Nanobody mutations at an acidic and hydrophobic protein surface

The site poses a mixed chemical problem: acidic side chains, which are costly to remove from water, lie near hydrophobic side chains and stretches of exposed glycine backbone. The target is a lipocalin-like domain-containing protein from a Saprospirales bacterium, and the binder is a 113-residue nanobody. All structures and binding outcomes here come from computation, not measurement.

Target sequence: MFASCGDDTEDCSAGLYGDDCENRLQDLYIGTWSGDDCDGDPYSIVISGGDTAEDIVILNGGLEIQGKATSQTMFDIPTQTLTEPVFQLEVTIVGDGTLLEDGTISFTATVTSAFGGGTCTNIMTKQ

Starting nanobody: EVQLVESGGGVVQPGGSLRLSCVASRINFIILTVAWYRQTPGNQRDWLATIDSVGSTIYADSVKGRFTVSRDNAKNTVYLQMNSLRPEDTALYYCRDKFLGYWGQGTLVTVSS

Predicted complex (target, then binder):
């Protein structure tokens, strides 16, 4: 019996990795993440699992942001327009995240609305 | 061109209470996430509390249990209820829109006997 190469090859179905394709990419990112915002003030987000093994949902301030875990170290936030549920404000979001070797995530998002927008990168630690 | 406007500051005795208000200078500007800060002369602004549009809050340890942030979304207004005030709470109080980074001019709170 040979040990598999044990890599996260293209042989697994989308969003799965590991020797037996049992590990879900989304699970690397699911959790509560805390850090400082671009002002240096406390900031946190919750990442939950989406419909498939590669899908994630980032919960931030009433928004449910759809993301896609693209690798064991990266997720993507494709450009999307969401409606903020309390005020019905349309917000357009695009971004990405990188899981760093120390277990933190570098999360970058560009957010825009009728009132303006900005880009911010946050370093987040899992709670 | 948008500014936030704080109000409700004043002079109060130790142990007293004040409620500060935060509104946008433009009637149609929607305030999503707001943080409160205070500043004394010669010091950096201190973050106190944050509230998002759905009412979730977080507080600095220094004010937890004495200060409460709340909002009335129908009036697009955020409040800071300050109870059990101490002389050390004397400061210029600011609100800030965290989405676009707009500040107010501040409202002065003086706690003195």

Numbering is sequential along each chain and follows no antibody scheme. Mutations are always in the nanobody, whose binding loops are CDR1, CDR2 and CDR3. Each trial is compared with the baseline, the best design up to that point.

Trial 1. F29Y alters a CDR1 residue lying against target F115, and S53D replaces a CDR2 serine that hydrogen-bonds to target E84 and touches V86 and F87. The variant is a better predicted binder and becomes the baseline. Y29 keeps the F115 contact, which nanobody R26 now joins. D53 hydrogen-bonds to the backbone of target G62 and touches G61, E84 and F87. The backbone bond may offset the like charge of nearby E84, but neither mutation can be credited alone.

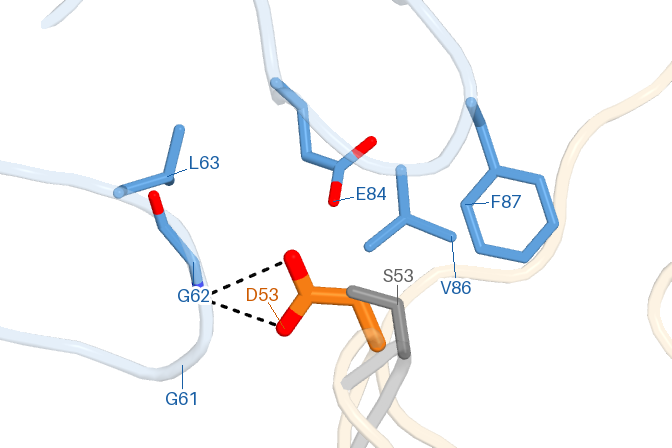
S53D beside target G61, G62, E84 and F87, with the old side chain gray, the new one orange and target residues blue. Dashes in these pictures mark polar contacts in a single prediction; the discussion ignores those that don't recur across predictions.

Trial 2. D53T and V54F change adjacent CDR2 residues, the first bonded to the target's G62 backbone and the second touching G61. The result is a large predicted loss. T53 trades the backbone bond for one to target E84, and F54 lies against G62, P85 and V86. Nanobody I30 and L32 lose contact with target L89 and E84, respectively, suggesting that the altered loop disturbs CDR1.

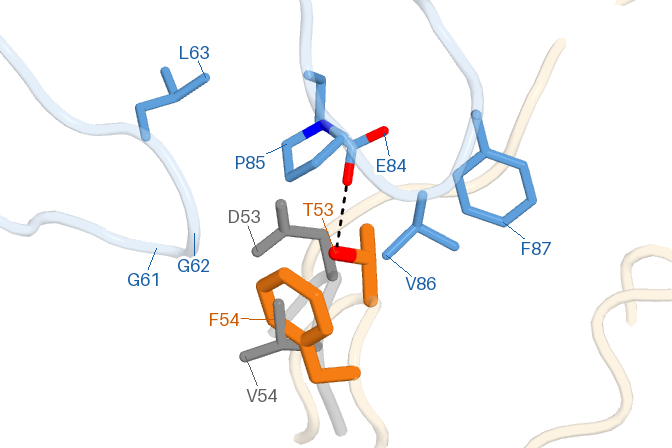
D53T and V54F with target G61, G62, E84, P85 and V86.

Trial 3. D52N neutralizes a CDR2 residue that only grazes target G61, while R96Y removes a CDR3 salt bridge to target D39. Predicted binding is sharply reduced. No reliable pose emerges, so new contacts cannot be assigned. Leaving D39 without its positive partner is a plausible cause.

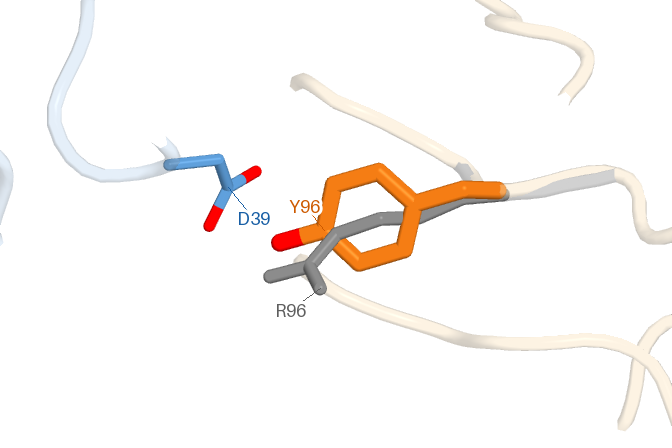
R96Y near target D39, superposed on the baseline pose.

Trial 4. In CDR1, Y29M replaces the ring on target F115, and I31D puts a charge at a position in marginal contact with F87. This is a far poorer predicted binder, and its placement on the target is uncertain. Lost aromatic packing or a new carboxylate near a hydrophobic patch could each be responsible.

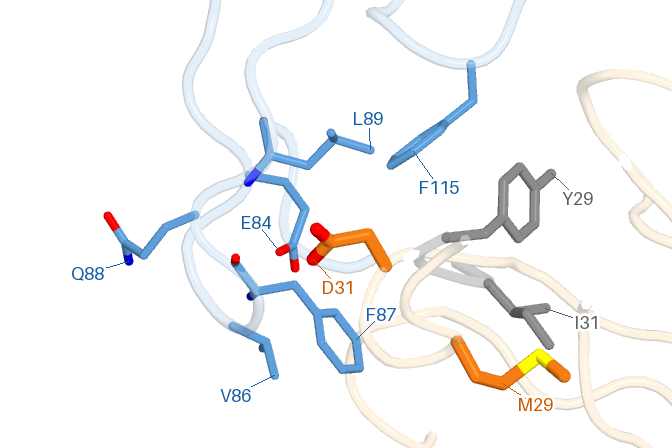
I31D and Y29M with target F87, L89 and F115, superposed on the baseline pose.

Trial 5. Y29R changes the same partner of target F115, and K98L replaces the CDR3 lysine that forms salt bridges with target D37, D39 and D41. The predicted effect is strongly negative, with no dependable model of the complex. Leucine cannot balance the clustered aspartates, a likely penalty, although R29 may contribute.

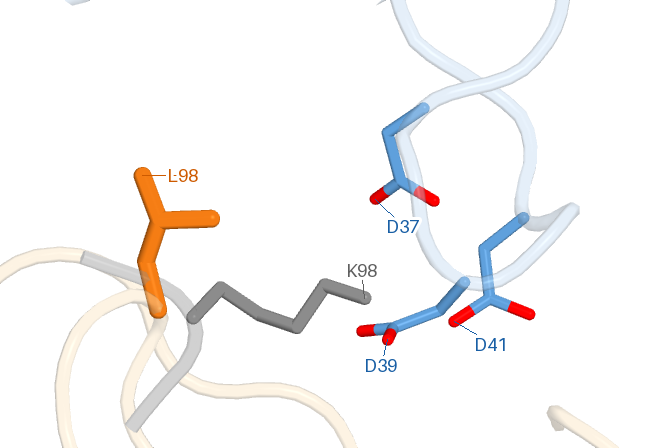
K98L among target D37, D39 and D41, superposed on the baseline pose.

Trial 6. D53F removes the bond to the target's G62 backbone, and Y102R replaces a CDR3 tyrosine hydrogen-bonded to the backbone of target F115. A large predicted loss follows. F53 lies against target L63, E84 and F87, while R102 finds no stable partner. The added hydrophobic surface apparently cannot make up for the lost hydrogen bonds and weakened CDR1 packing.

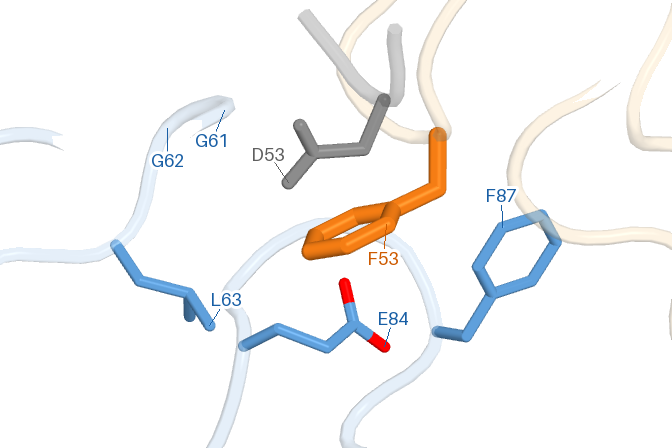
D53F with target G62, L63, E84 and F87.

Trial 7. L32F enlarges a CDR1 residue seated against target E84, F87 and L89, and K98A truncates the lysine at the target's aspartate cluster. Predicted binding is greatly reduced, and the pose is unresolved. As in trial 5, the missing charge is a likely factor, and the ring may also crowd its site.

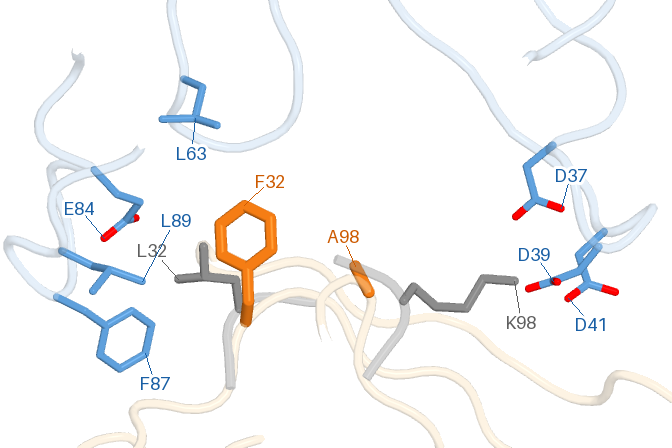
L32F and K98A with target D37, D39, D41, E84, F87 and L89, superposed on the baseline pose.

Trial 8. L32Y and V54Y put tyrosines in place of the leucine on target E84, F87 and L89 and the valine on G61. The variant is a much poorer predicted binder. Without a trustworthy pose the cause is uncertain, but together with trials 2 and 7 the result suggests limited room for rings at one or both positions.

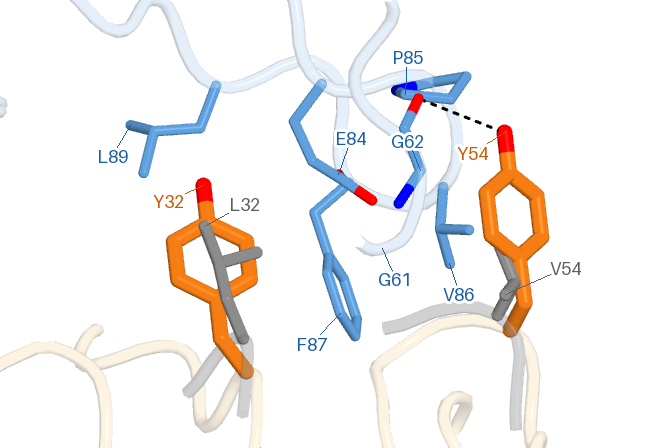
L32Y and V54Y with target G61, E84, F87 and L89.

Trial 9. F99Y and L100F alter CDR3, where F99 touches target L63 and V111, and L100 covers F115, G116 and G117. Predicted binding is essentially unchanged, and the baseline stays. Both new residues keep these contacts, and F100 also reaches target S113. This region seems to accommodate larger side chains without rewarding them.

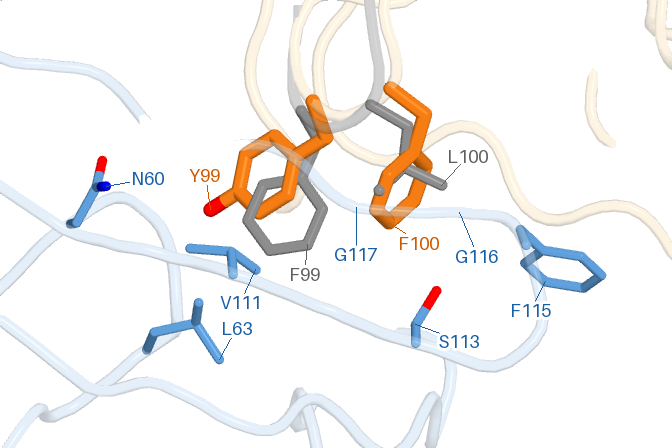
L100F and F99Y with target L63, V111, S113, F115, G116 and G117.

Trial 10. I58F replaces a CDR2 contact with target P42, and L100I reshapes the side chain over F115, G116 and G117. The predicted effect is negative. F58 has no persistent target contact, and I100 no longer reaches G117. Both remain hydrophobic, so a poorer match of shape is the likely reason.

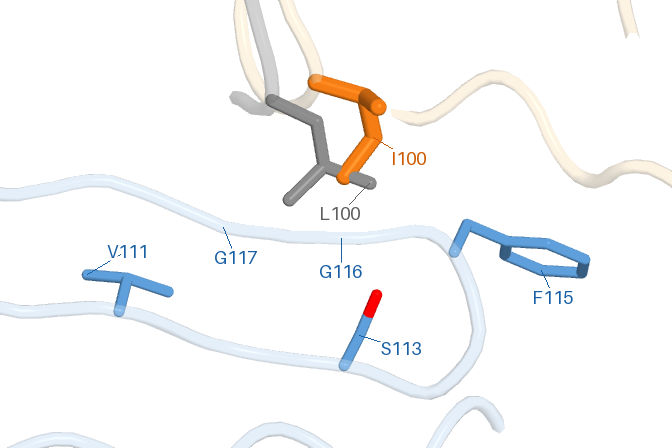
L100I with target F115, G116 and G117.

Trial 11. D53S restores serine at the residue bonded to the target's G62 backbone, and F99K replaces the ring on target L63 and V111. Predicted binding is much reduced. S53 hydrogen-bonds to target E84, but K99 engages nothing consistently. Despite the target's acidity, a positive charge seems ill suited to this hydrophobic spot, though the serine may share the cost.

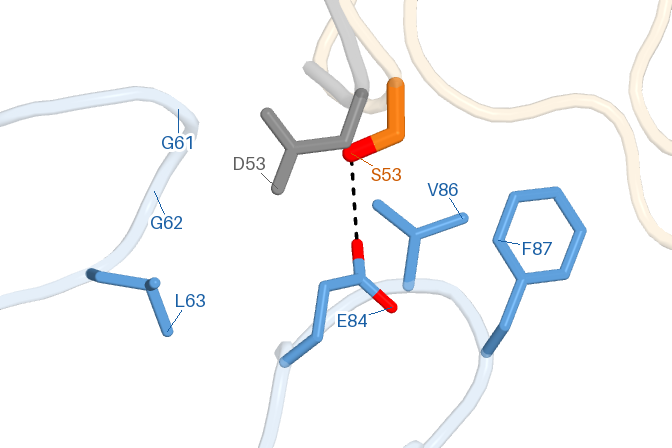
D53S with target G61, G62, E84 and F87.

Trial 12. L32P replaces the leucine on target E84, F87 and L89, while D53S again removes the aspartate beside G62. The pair gives a large predicted loss. S53 hydrogen-bonds to target E84 and the G61 backbone, but P32 retains only L89, and nanobody I30 loses L89 and F115. Disrupted CDR1 packing probably outweighs the new polar contacts.

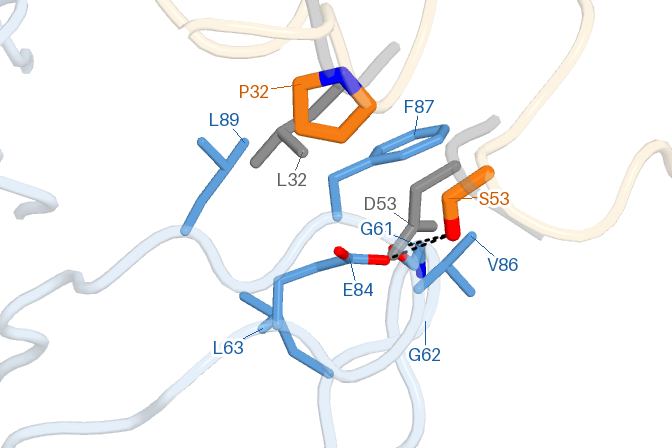
D53S and L32P with target G61, E84, F87 and L89.

Trial 13. I30P changes a CDR1 residue contacting target F87, L89 and F115, and D53G deletes the side chain beside G61, G62 and E84. The predicted effect is roughly neutral, so neither is kept. P30 still touches F87 and F115, while G53 only brushes V86. Nanobody D52 and V54 gain contacts with target G61 and G62, respectively, which may compensate. D53 thus appears dispensable, at least alongside P30.

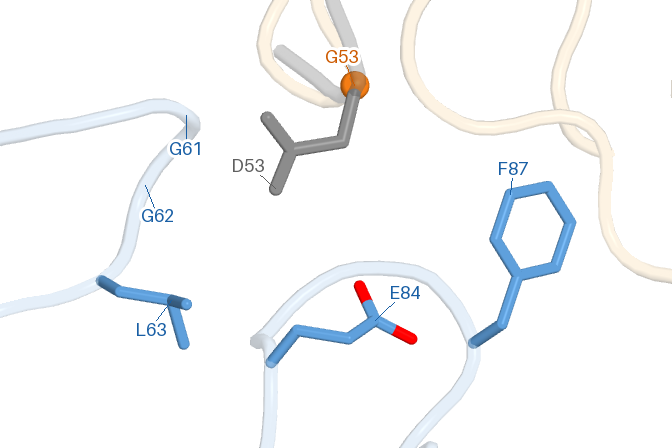
D53G with target G61, G62, E84 and F87.

Trial 14. L32N makes the partner of target E84, F87 and L89 polar, and R96Y removes the salt bridge to D39. The variant is a far poorer predicted binder, with no well-defined binding mode. Hydrophobic packing and charge pairing are probably both compromised, and their effects cannot be separated.

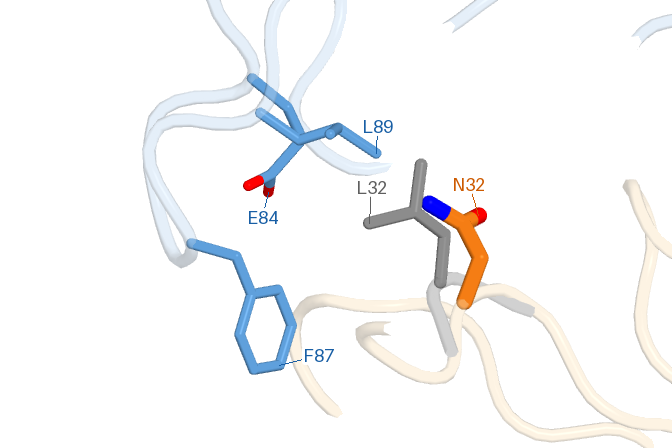
L32N with target E84, F87 and L89, superposed on the baseline pose.

Trial 15. R26F replaces a CDR1 arginine resting on target F115, and R96N replaces the one paired with D39. The predicted effect is strongly negative, and the complex cannot be modelled reliably. Removing these positive charges plausibly weakens attraction to the acidic target, consistent with trials 3 and 14.

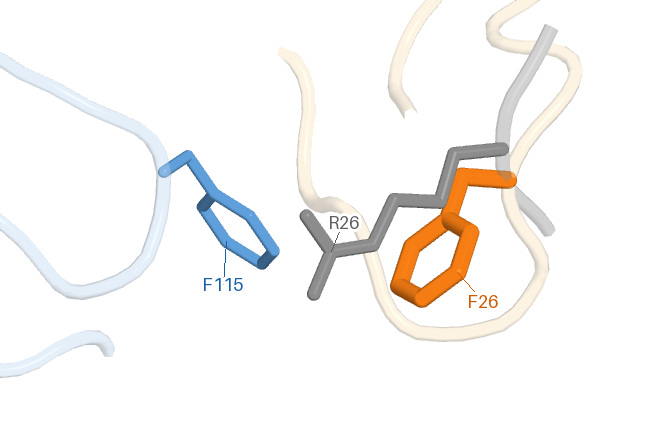
R26F beside target F115, superposed on the baseline pose.

Trial 16. I30P again changes the residue on target F87, L89 and F115, now with I31M at the position that skims F87. Predicted binding is improved, and both mutations enter the baseline. P30 keeps the isoleucine's partners, M31 remains peripheral, and nanobody F99 takes over from L32 in touching target L89. Proline may stiffen CDR1 in a suitable shape, but the contacts do not clearly explain the gain or assign it to either mutation.

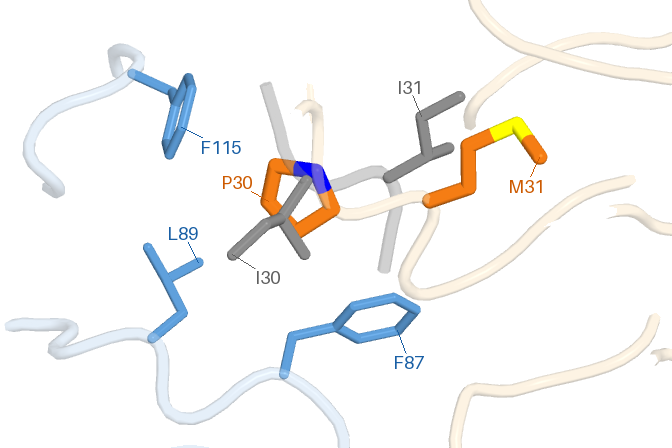
I30P and I31M with target F87, L89 and F115.

Trial 17. Y29F removes the hydroxyl from the ring on target F115, and L32G deletes the side chain on E84 and F87. The outcome is a large predicted loss. F29 keeps its contact, but G32 makes no lasting one, and nanobody P30 and F99 both lose target L89. The leucine probably supports the surrounding packing, although the hydroxyl's role is not isolated.

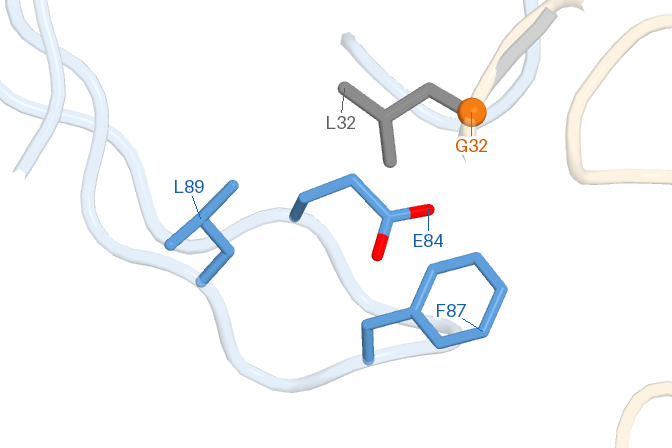
L32G with target E84, F87 and L89.

The best design comes from trial 16 and carries F29Y, I30P, I31M and S53D. It is a far better predicted binder than the starting nanobody, and its interface is modelled with confidence.

Final nanobody: EVQLVESGGGVVQPGGSLRLSCVASRINYPMLTVAWYRQTPGNQRDWLATIDDVGSTIYADSVKGRFTVSRDNAKNTVYLQMNSLRPEDTALYYCRDKFLGYWGQGTLVTVSS

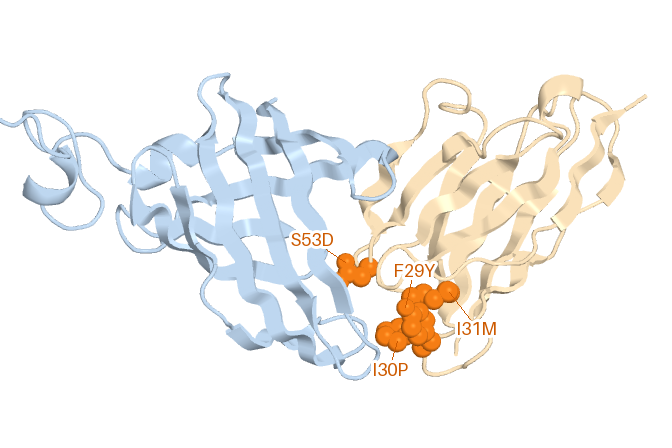
The final complex, with the target pale blue, the nanobody pale orange and side chains that differ from the start as orange spheres.

The predictions favor a binder that matches each patch separately, with the caution that every trial changes two residues. At target D37, D39 and D41, they favor positive side chains at nanobody positions 96 and 98: every variant lacking R96 or K98 is a far poorer predicted binder. Framework residues Y37 and W47, never varied, add contacts with target D41 and P42.

At target F87, L89 and F115, the preferred CDR1 has an aromatic residue at 29, proline at 30 (with methionine at 31) and leucine at 32, where larger, smaller and polar replacements all accompany large predicted losses. In CDR3, position 99 accepts phenylalanine or tyrosine, and position 100 leucine or phenylalanine. Beside target G61 and G62, the predictions favor a compact CDR2, with aspartate at 53 (or glycine alongside P30) and valine at 54. They argue against rings at 53, 54 and 58, charges at 31 and 99, and any loss of the positive charges facing the target's aspartates.